The target is a DUF2218 domain-containing protein from Yersiniaceae. Its site spans two helical stretches rich in basic residues, a polar loop and the edge of a neighbouring strand.

Target sequence: MFNSIAIVETPHAANYLRKLCIHWQQRFTVEFDTKSGTIDFGNGETTHISVTDRSLKICVSAPQKNCVNELEQIVEEHINRFSRKESLFFNWRMSD

Starting antibody Fv: VH: QVQLQQSGPGLVKPSGTLSLTCAVSGASITNRYSWSWVRQSPGRGLEWIGGINANGNIFYSPSLKSRVTMSVDQPKNQFSLHLTSVTAADTAVYYCARYEDGLRYWGQGTLVTVSS VL: DIQLTQSPSSLSVSVGDRVTITCRASQAIYPLQAWYQQKPGKAPKLLLYADDILDSGVPSRFSGSGSGTDFTLTISSLQPEDFATYYCQHAFKGIFFGGGTKVEIK

Binder residues are marked HC (heavy chain) or LC (light chain) and numbered sequentially along each chain; unmarked residues belong to the target. Every structure and binding outcome here comes from computation, not measurement.

The starting design, the first baseline, sets its heavy chain against the loop from Gln26 to Thr29, while its light chain reaches Arg18 to Gln26 and Arg81 to Arg84.

The first variant combines HC Ser34Thr, HC Asn57Phe and LC Tyr30Asp. The serine hydrogen-bonds to the Gln26 backbone and the asparagine to Thr29, while the tyrosine rests on Arg18. With these changes, predicted binding is far down against the baseline. No reliable pose emerges, so the loss cannot be traced to a particular contact.

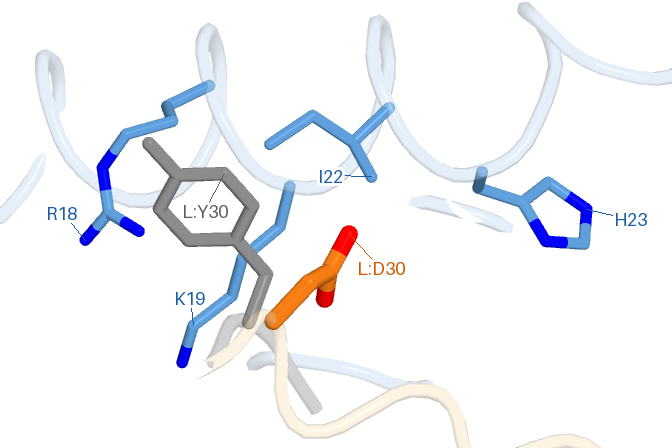
LC Tyr30Asp, overlaid on the baseline pose near Arg18, Lys19, Ile22 and His23, with the old side chain gray, the new one orange and target residues blue. The close-ups each come from a single predicted structure, whose polar contacts are dashed; a bond that most other predictions lack is treated as absent in the text.

Consider next HC Asn55Arg with LC Phe92Asn. The heavy-chain asparagine bonds to the backbones of Thr29 and Asp40, and the phenylalanine lies against Ile22 and Gln25. The pair is predicted to hurt binding severely. The model cannot place this variant with confidence; a long arginine may fit poorly where a short amide meets backbone, but neither change is tested alone.

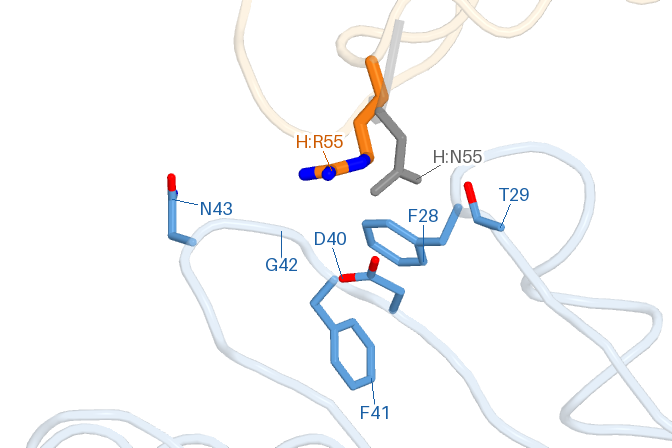
HC Asn55Arg beside Phe28, Thr29 and Asp40 to Asn43.

HC Arg32Tyr, HC Tyr99Phe and LC Asp52Ser replace, respectively, a residue whose backbone bonds to Arg27, a ring covering Gln26 and Arg27, and a salt-bridge partner of Arg84. Their effect on computed binding is strongly detrimental. The geometry is uncertain, leaving the loss of that salt bridge as only one possible cause.

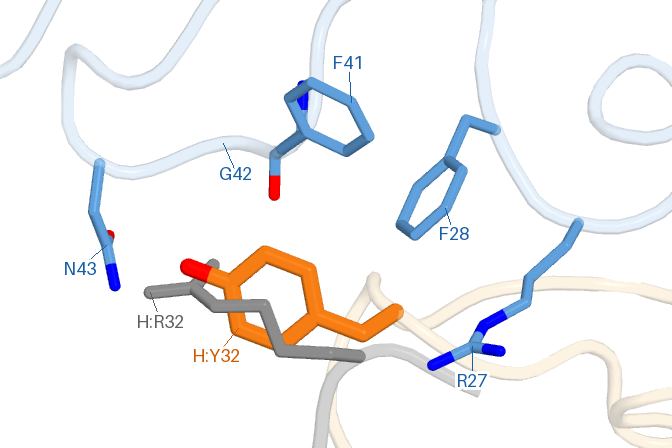
HC Arg32Tyr, overlaid on the baseline pose near Arg27, Phe28 and Phe41.

LC Pro31Ala and LC Phe92Asn alter the proline against Lys19 and the ring against Ile22 and Gln25. Predicted binding is up, and this variant becomes the baseline. The alanine only grazes Arg18 and Ile22, while LC Asn92 bonds to Gln26 through its backbone. Smaller residues may let the light-chain loops settle more comfortably. The result also points to HC Asn55Arg as the likelier liability in the earlier pair.

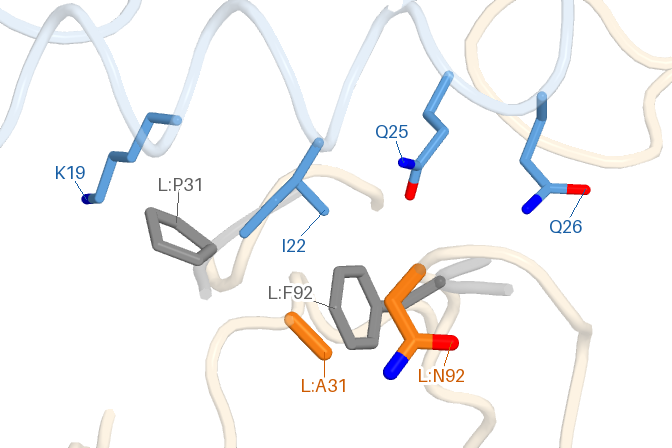
LC Phe92Asn and LC Pro31Ala with Lys19, Ile22, Gln25 and Gln26.

Take HC Ser34Thr with LC Tyr30Ile. In the baseline, the serine bonds to the Gln26 backbone and the tyrosine contacts Arg18 and Ile22. The changes are expected to hurt binding. Both new residues keep those contacts, but the bond from HC Asn53 to Thr29 and the packing of LC Ile95 on Gln26 disappear as other contacts form. Threonine's extra methyl may nudge its neighbours, though the contacts give no clear explanation.

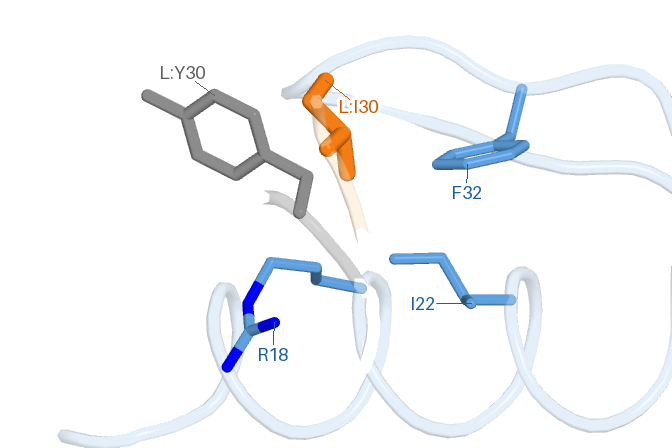
LC Tyr30Ile near Arg18, Ile22 and Phe32.

HC Ala54Pro and LC Lys93Gly fall on two backbone contacts. The alanine pairs with the Arg27 main chain and touches Phe28; the lysine bonds to Gln25 through its backbone and also lies against it. The predicted effect on binding is strongly detrimental, and no dependable complex is found. Proline lacks an amide hydrogen and glycine loosens a loop, so either could upset main-chain recognition.

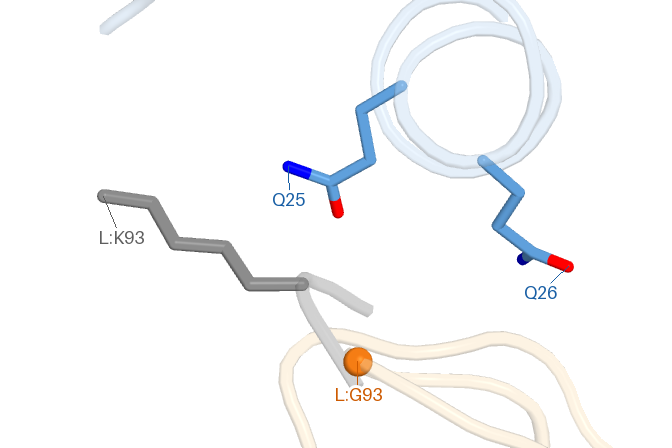
LC Lys93Gly beside Gln25 and Gln26.

HC Asn53Gly removes a side chain that contacts Arg27 and bonds to Thr29, while LC Ile53Leu reshapes one that leans on Arg81. Modelled binding is far down against the baseline. With no trustworthy pose, a gap beside Arg27 and a poor fit at Arg81 both remain conjectures.

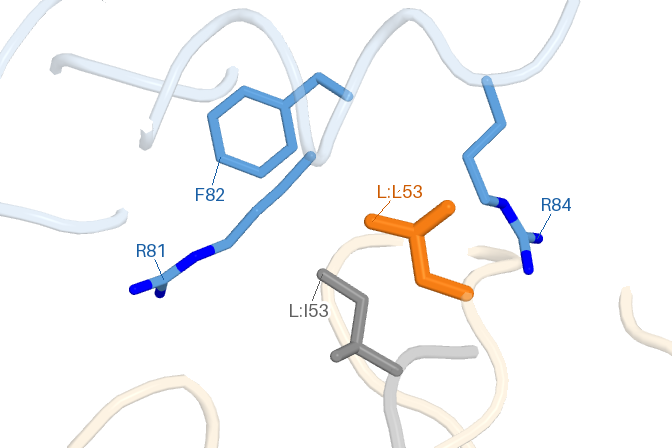
LC Ile53Leu with Arg81, Phe82 and Arg84.

Now consider LC Leu32Ser and LC Ile95Leu. The original leucine spans Lys19, Ile22 and His23, and the isoleucine meets Gln26. Predicted binding is essentially unchanged, and the baseline stays. The serine makes no lasting contact and the new leucine only brushes Gln26, which suggests that this packing is dispensable in this setting.

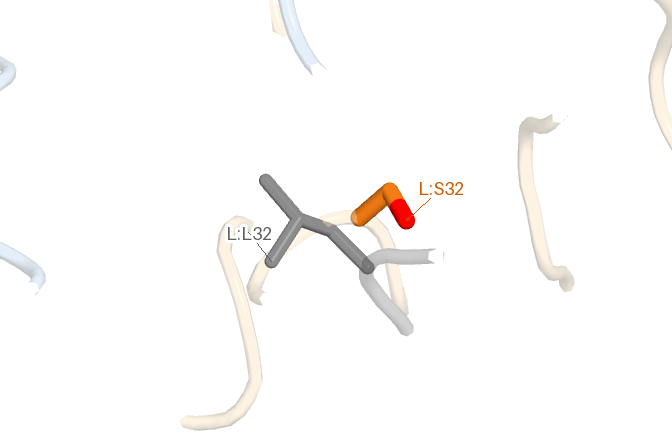
LC Leu32Ser, with the earlier binder overlaid on the new pose and no target residue near enough to draw.

The next variant joins HC Phe59Arg, HC Tyr99Phe and LC Ala91Tyr. HC Phe59 has no stable target contact, HC Tyr99 covers Gln26 and Arg27, and LC Ala91 touches Gln26. The effect on predicted binding is strongly favorable, and all three enter the baseline. LC Tyr91 packs against His23 and Gln26 and hydrogen-bonds to His23. HC Phe99 keeps the old ring's contacts, HC Arg59 skims Gln25 and Gln26, and LC Ala50 now meets Phe82. The new tyrosine plausibly fills spare room while supplying a polar partner for histidine, although its share of the gain is not isolated.

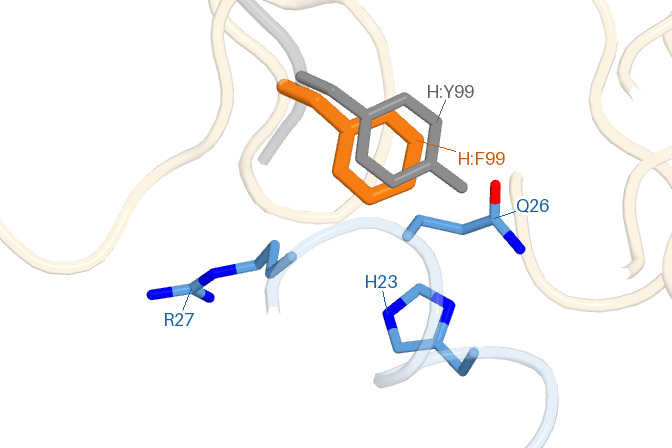
HC Tyr99Phe with His23, Gln26 and Arg27.

HC Phe99Ala, LC Leu32Ile and LC Ile95Gln alter the ring over Gln26 and Arg27, the leucine across Lys19, Ile22 and His23, and a marginal contact with Gln26. Computed binding is far down against the baseline. The pose shifts: the alanine scarcely reaches Gln26, LC Ile32 misses His23, the glutamine finds no steady partner, and HC Arg32 loses a salt bridge to Glu45. Since both light-chain positions have tolerated other changes, the missing ring is the likeliest cause.

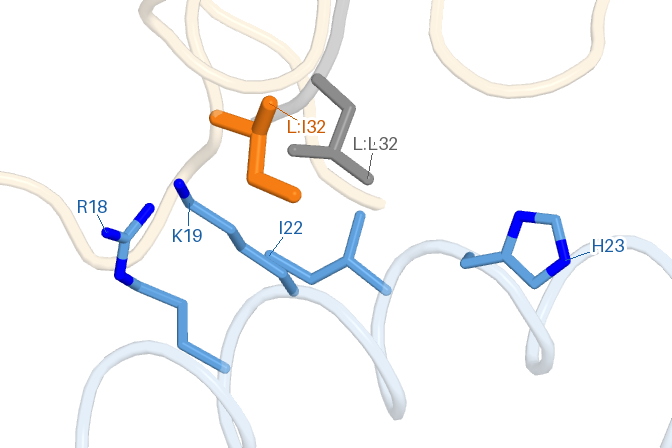
LC Leu32Ile near Arg18, Lys19, Ile22 and His23.

Turn to HC Asn55His, HC Asn57Leu and HC Asp101Asn. The first asparagine bonds to the Thr29 and Asp40 backbones and the second to Thr29; the aspartate engages His23 and pairs with Arg81. The set is predicted to hurt binding. The histidine keeps the Thr29 bond and touches Phe28, but the leucine has no regular contact. HC Asn101 still bonds to His23 but cannot form the salt bridge. Fewer polar links probably account for the decline.

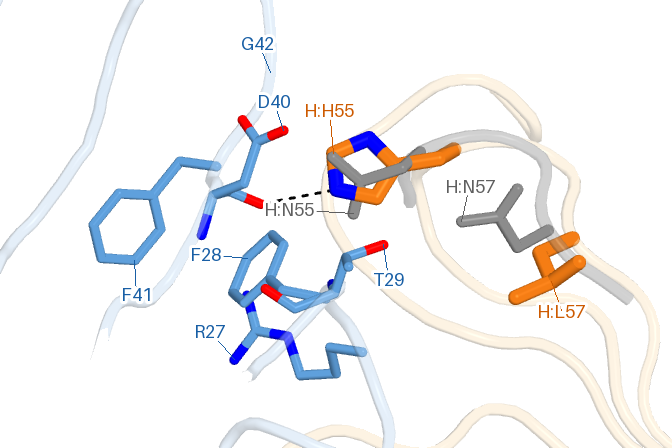
HC Asn55His and HC Asn57Leu near Phe28, Thr29 and Asp40.

HC Asn55Phe, HC Phe99Tyr and LC Ala31Ser replace the amide bridging Thr29 and Asp40, the ring on Gln26 and Arg27, and an alanine at the fringe of Arg18 and Ile22. The modelled effect on binding is strongly detrimental. HC Phe55 lies along Arg27 to Thr29 without the former hydrogen bonds, HC Tyr99 retains only Gln26, and the backbone of LC Ser31 bonds to Arg18. Light-chain links to Arg81 and Arg84 also vanish. The added packing seems not to repay the lost polar contacts.

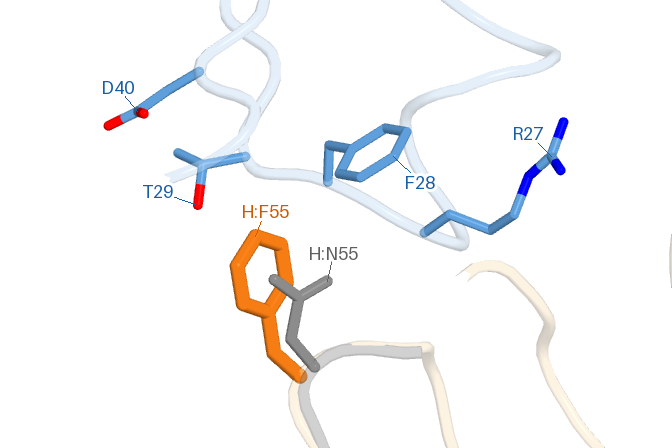
HC Asn55Phe near Arg27, Phe28, Thr29 and Asp40, with the earlier binder overlaid on the new pose.

HC Asn53Leu and LC Tyr30Asp exchange an amide bonded to Thr29 and a ring resting on Arg18. Predicted binding is up, and both are carried forward. The leucine packs against Arg27, while the aspartate contacts Arg18 and Ile22 and forms a salt bridge with the former. Several heavy-chain bonds to Thr29 and Asp40 are lost. The gain may reflect the two ways of recognizing arginine: nonpolar contact along its side chain and opposite charge at its tip.

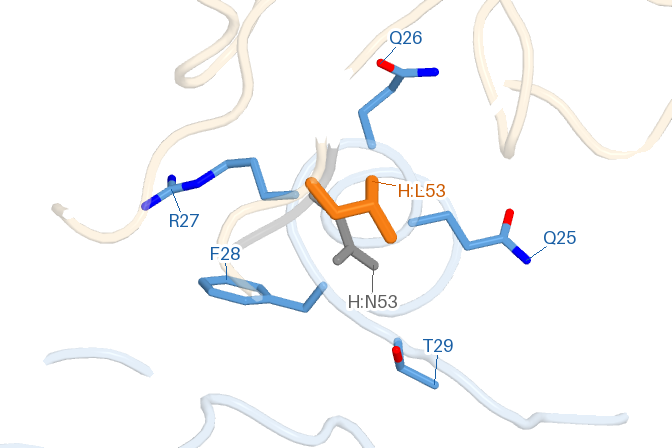
HC Asn53Leu beside the stretch from Gln25 to Thr29.

Consider HC Ser34Asp with HC Phe99Ser. Both original residues lie against Arg27; the serine also bonds to the Gln26 backbone, and the ring covers Gln26. The pair is expected to hurt binding badly. No credible pose results. Losing the ring again is a reasonable suspect, as is placing a carboxylate near a backbone carbonyl.

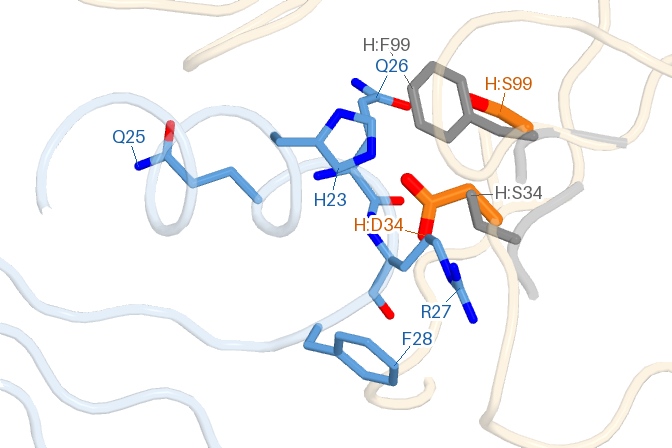
HC Ser34Asp and HC Phe99Ser, overlaid on the baseline pose near His23, Gln26 and Arg27.

HC Leu53Asp, HC Asn55Thr and LC Ile53Glu change the leucine on Arg27, the asparagine bonded to Thr29, and the isoleucine on Arg81 and Phe82. Their effect on predicted binding is detrimental. The aspartate still touches Arg27, and the threonine bonds to Thr29 and meets Asp40. The glutamate trades packing for a salt bridge with Arg84, while LC Asp51 loses one with Lys19. Even on this basic surface, charge appears to be an imperfect substitute for nonpolar contact.

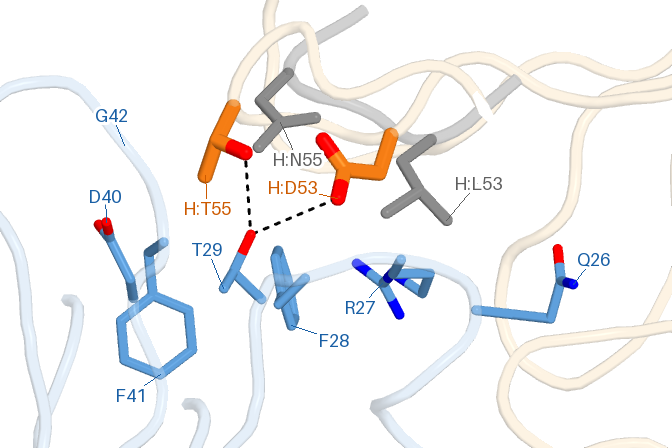
HC Leu53Asp and HC Asn55Thr near Arg27, Thr29 and Asp40.

HC Ser34Gly, LC Ile53Val and LC Gly94Leu alter the serine engaging Gln26 and Arg27, the isoleucine on Arg81 and Phe82, and a glycine just reaching Gln26. Computed binding is up, and the variant becomes the baseline. HC Gly34 and LC Leu94 make only glancing contacts, and the valine retains Arg81. Elsewhere, HC Leu53 gains packing on Gln26, HC Arg59 another bond to Gln25, and LC Ala50 a backbone bond to Lys19. Trimming two side chains may let neighbours approach more closely, but no single change can be credited.

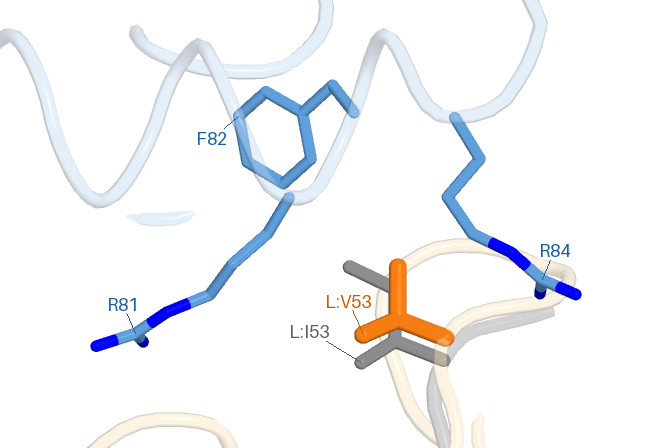
LC Ile53Val with Arg81, Phe82 and Arg84.

This variant is the best overall, with a confidently modelled interface and predicted binding far above the start. It carries HC Ser34Gly, HC Asn53Leu, HC Phe59Arg and HC Tyr99Phe, together with LC Tyr30Asp, LC Pro31Ala, LC Ile53Val, LC Ala91Tyr, LC Phe92Asn and LC Gly94Leu.

Final sequence: VH: QVQLQQSGPGLVKPSGTLSLTCAVSGASITNRYGWSWVRQSPGRGLEWIGGILANGNIRYSPSLKSRVTMSVDQPKNQFSLHLTSVTAADTAVYYCARFEDGLRYWGQGTLVTVSS VL: DIQLTQSPSSLSVSVGDRVTITCRASQAIDALQAWYQQKPGKAPKLLLYADDVLDSGVPSRFSGSGSGTDFTLTISSLQPEDFATYYCQHYNKLIFFGGGTKVEIK

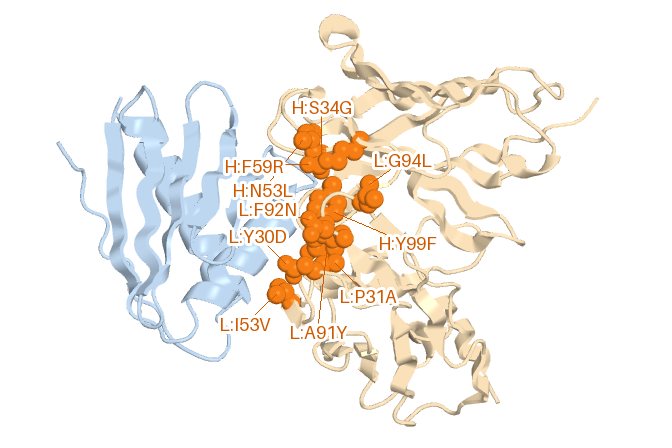
The whole final complex, with the target pale blue, the binder pale orange and side chains that differ from the start as orange spheres.

The predictions favor a binder that encloses Gln26 and Arg27 with a phenylalanine at HC 99 and a leucine at HC 53, keeps HC 34 very small, and preserves backbone bonds from HC Arg32, HC Ala54, LC Asn92 and LC Lys93. His23 is served by a tyrosine at LC 91 and an aspartate at HC 101, which also pairs with Arg81. Around this core, the favored design matches charges: LC Asp30 to Arg18, LC Asp51 and LC Asp52 to Lys19, and HC Arg32 to Glu45. It offers hydrogen bonds to Thr29 from HC Asn55 and to Gln25 from HC Arg59, and a branched nonpolar residue at LC 53 to Arg81. Because the changes come in groups, the cautions are inferences: the predictions disfavor a small residue at HC 99, bulk at HC 55, proline or glycine at the backbone contacts of HC 54 and LC 93, and acids in place of nonpolar packing at HC 53 and LC 53.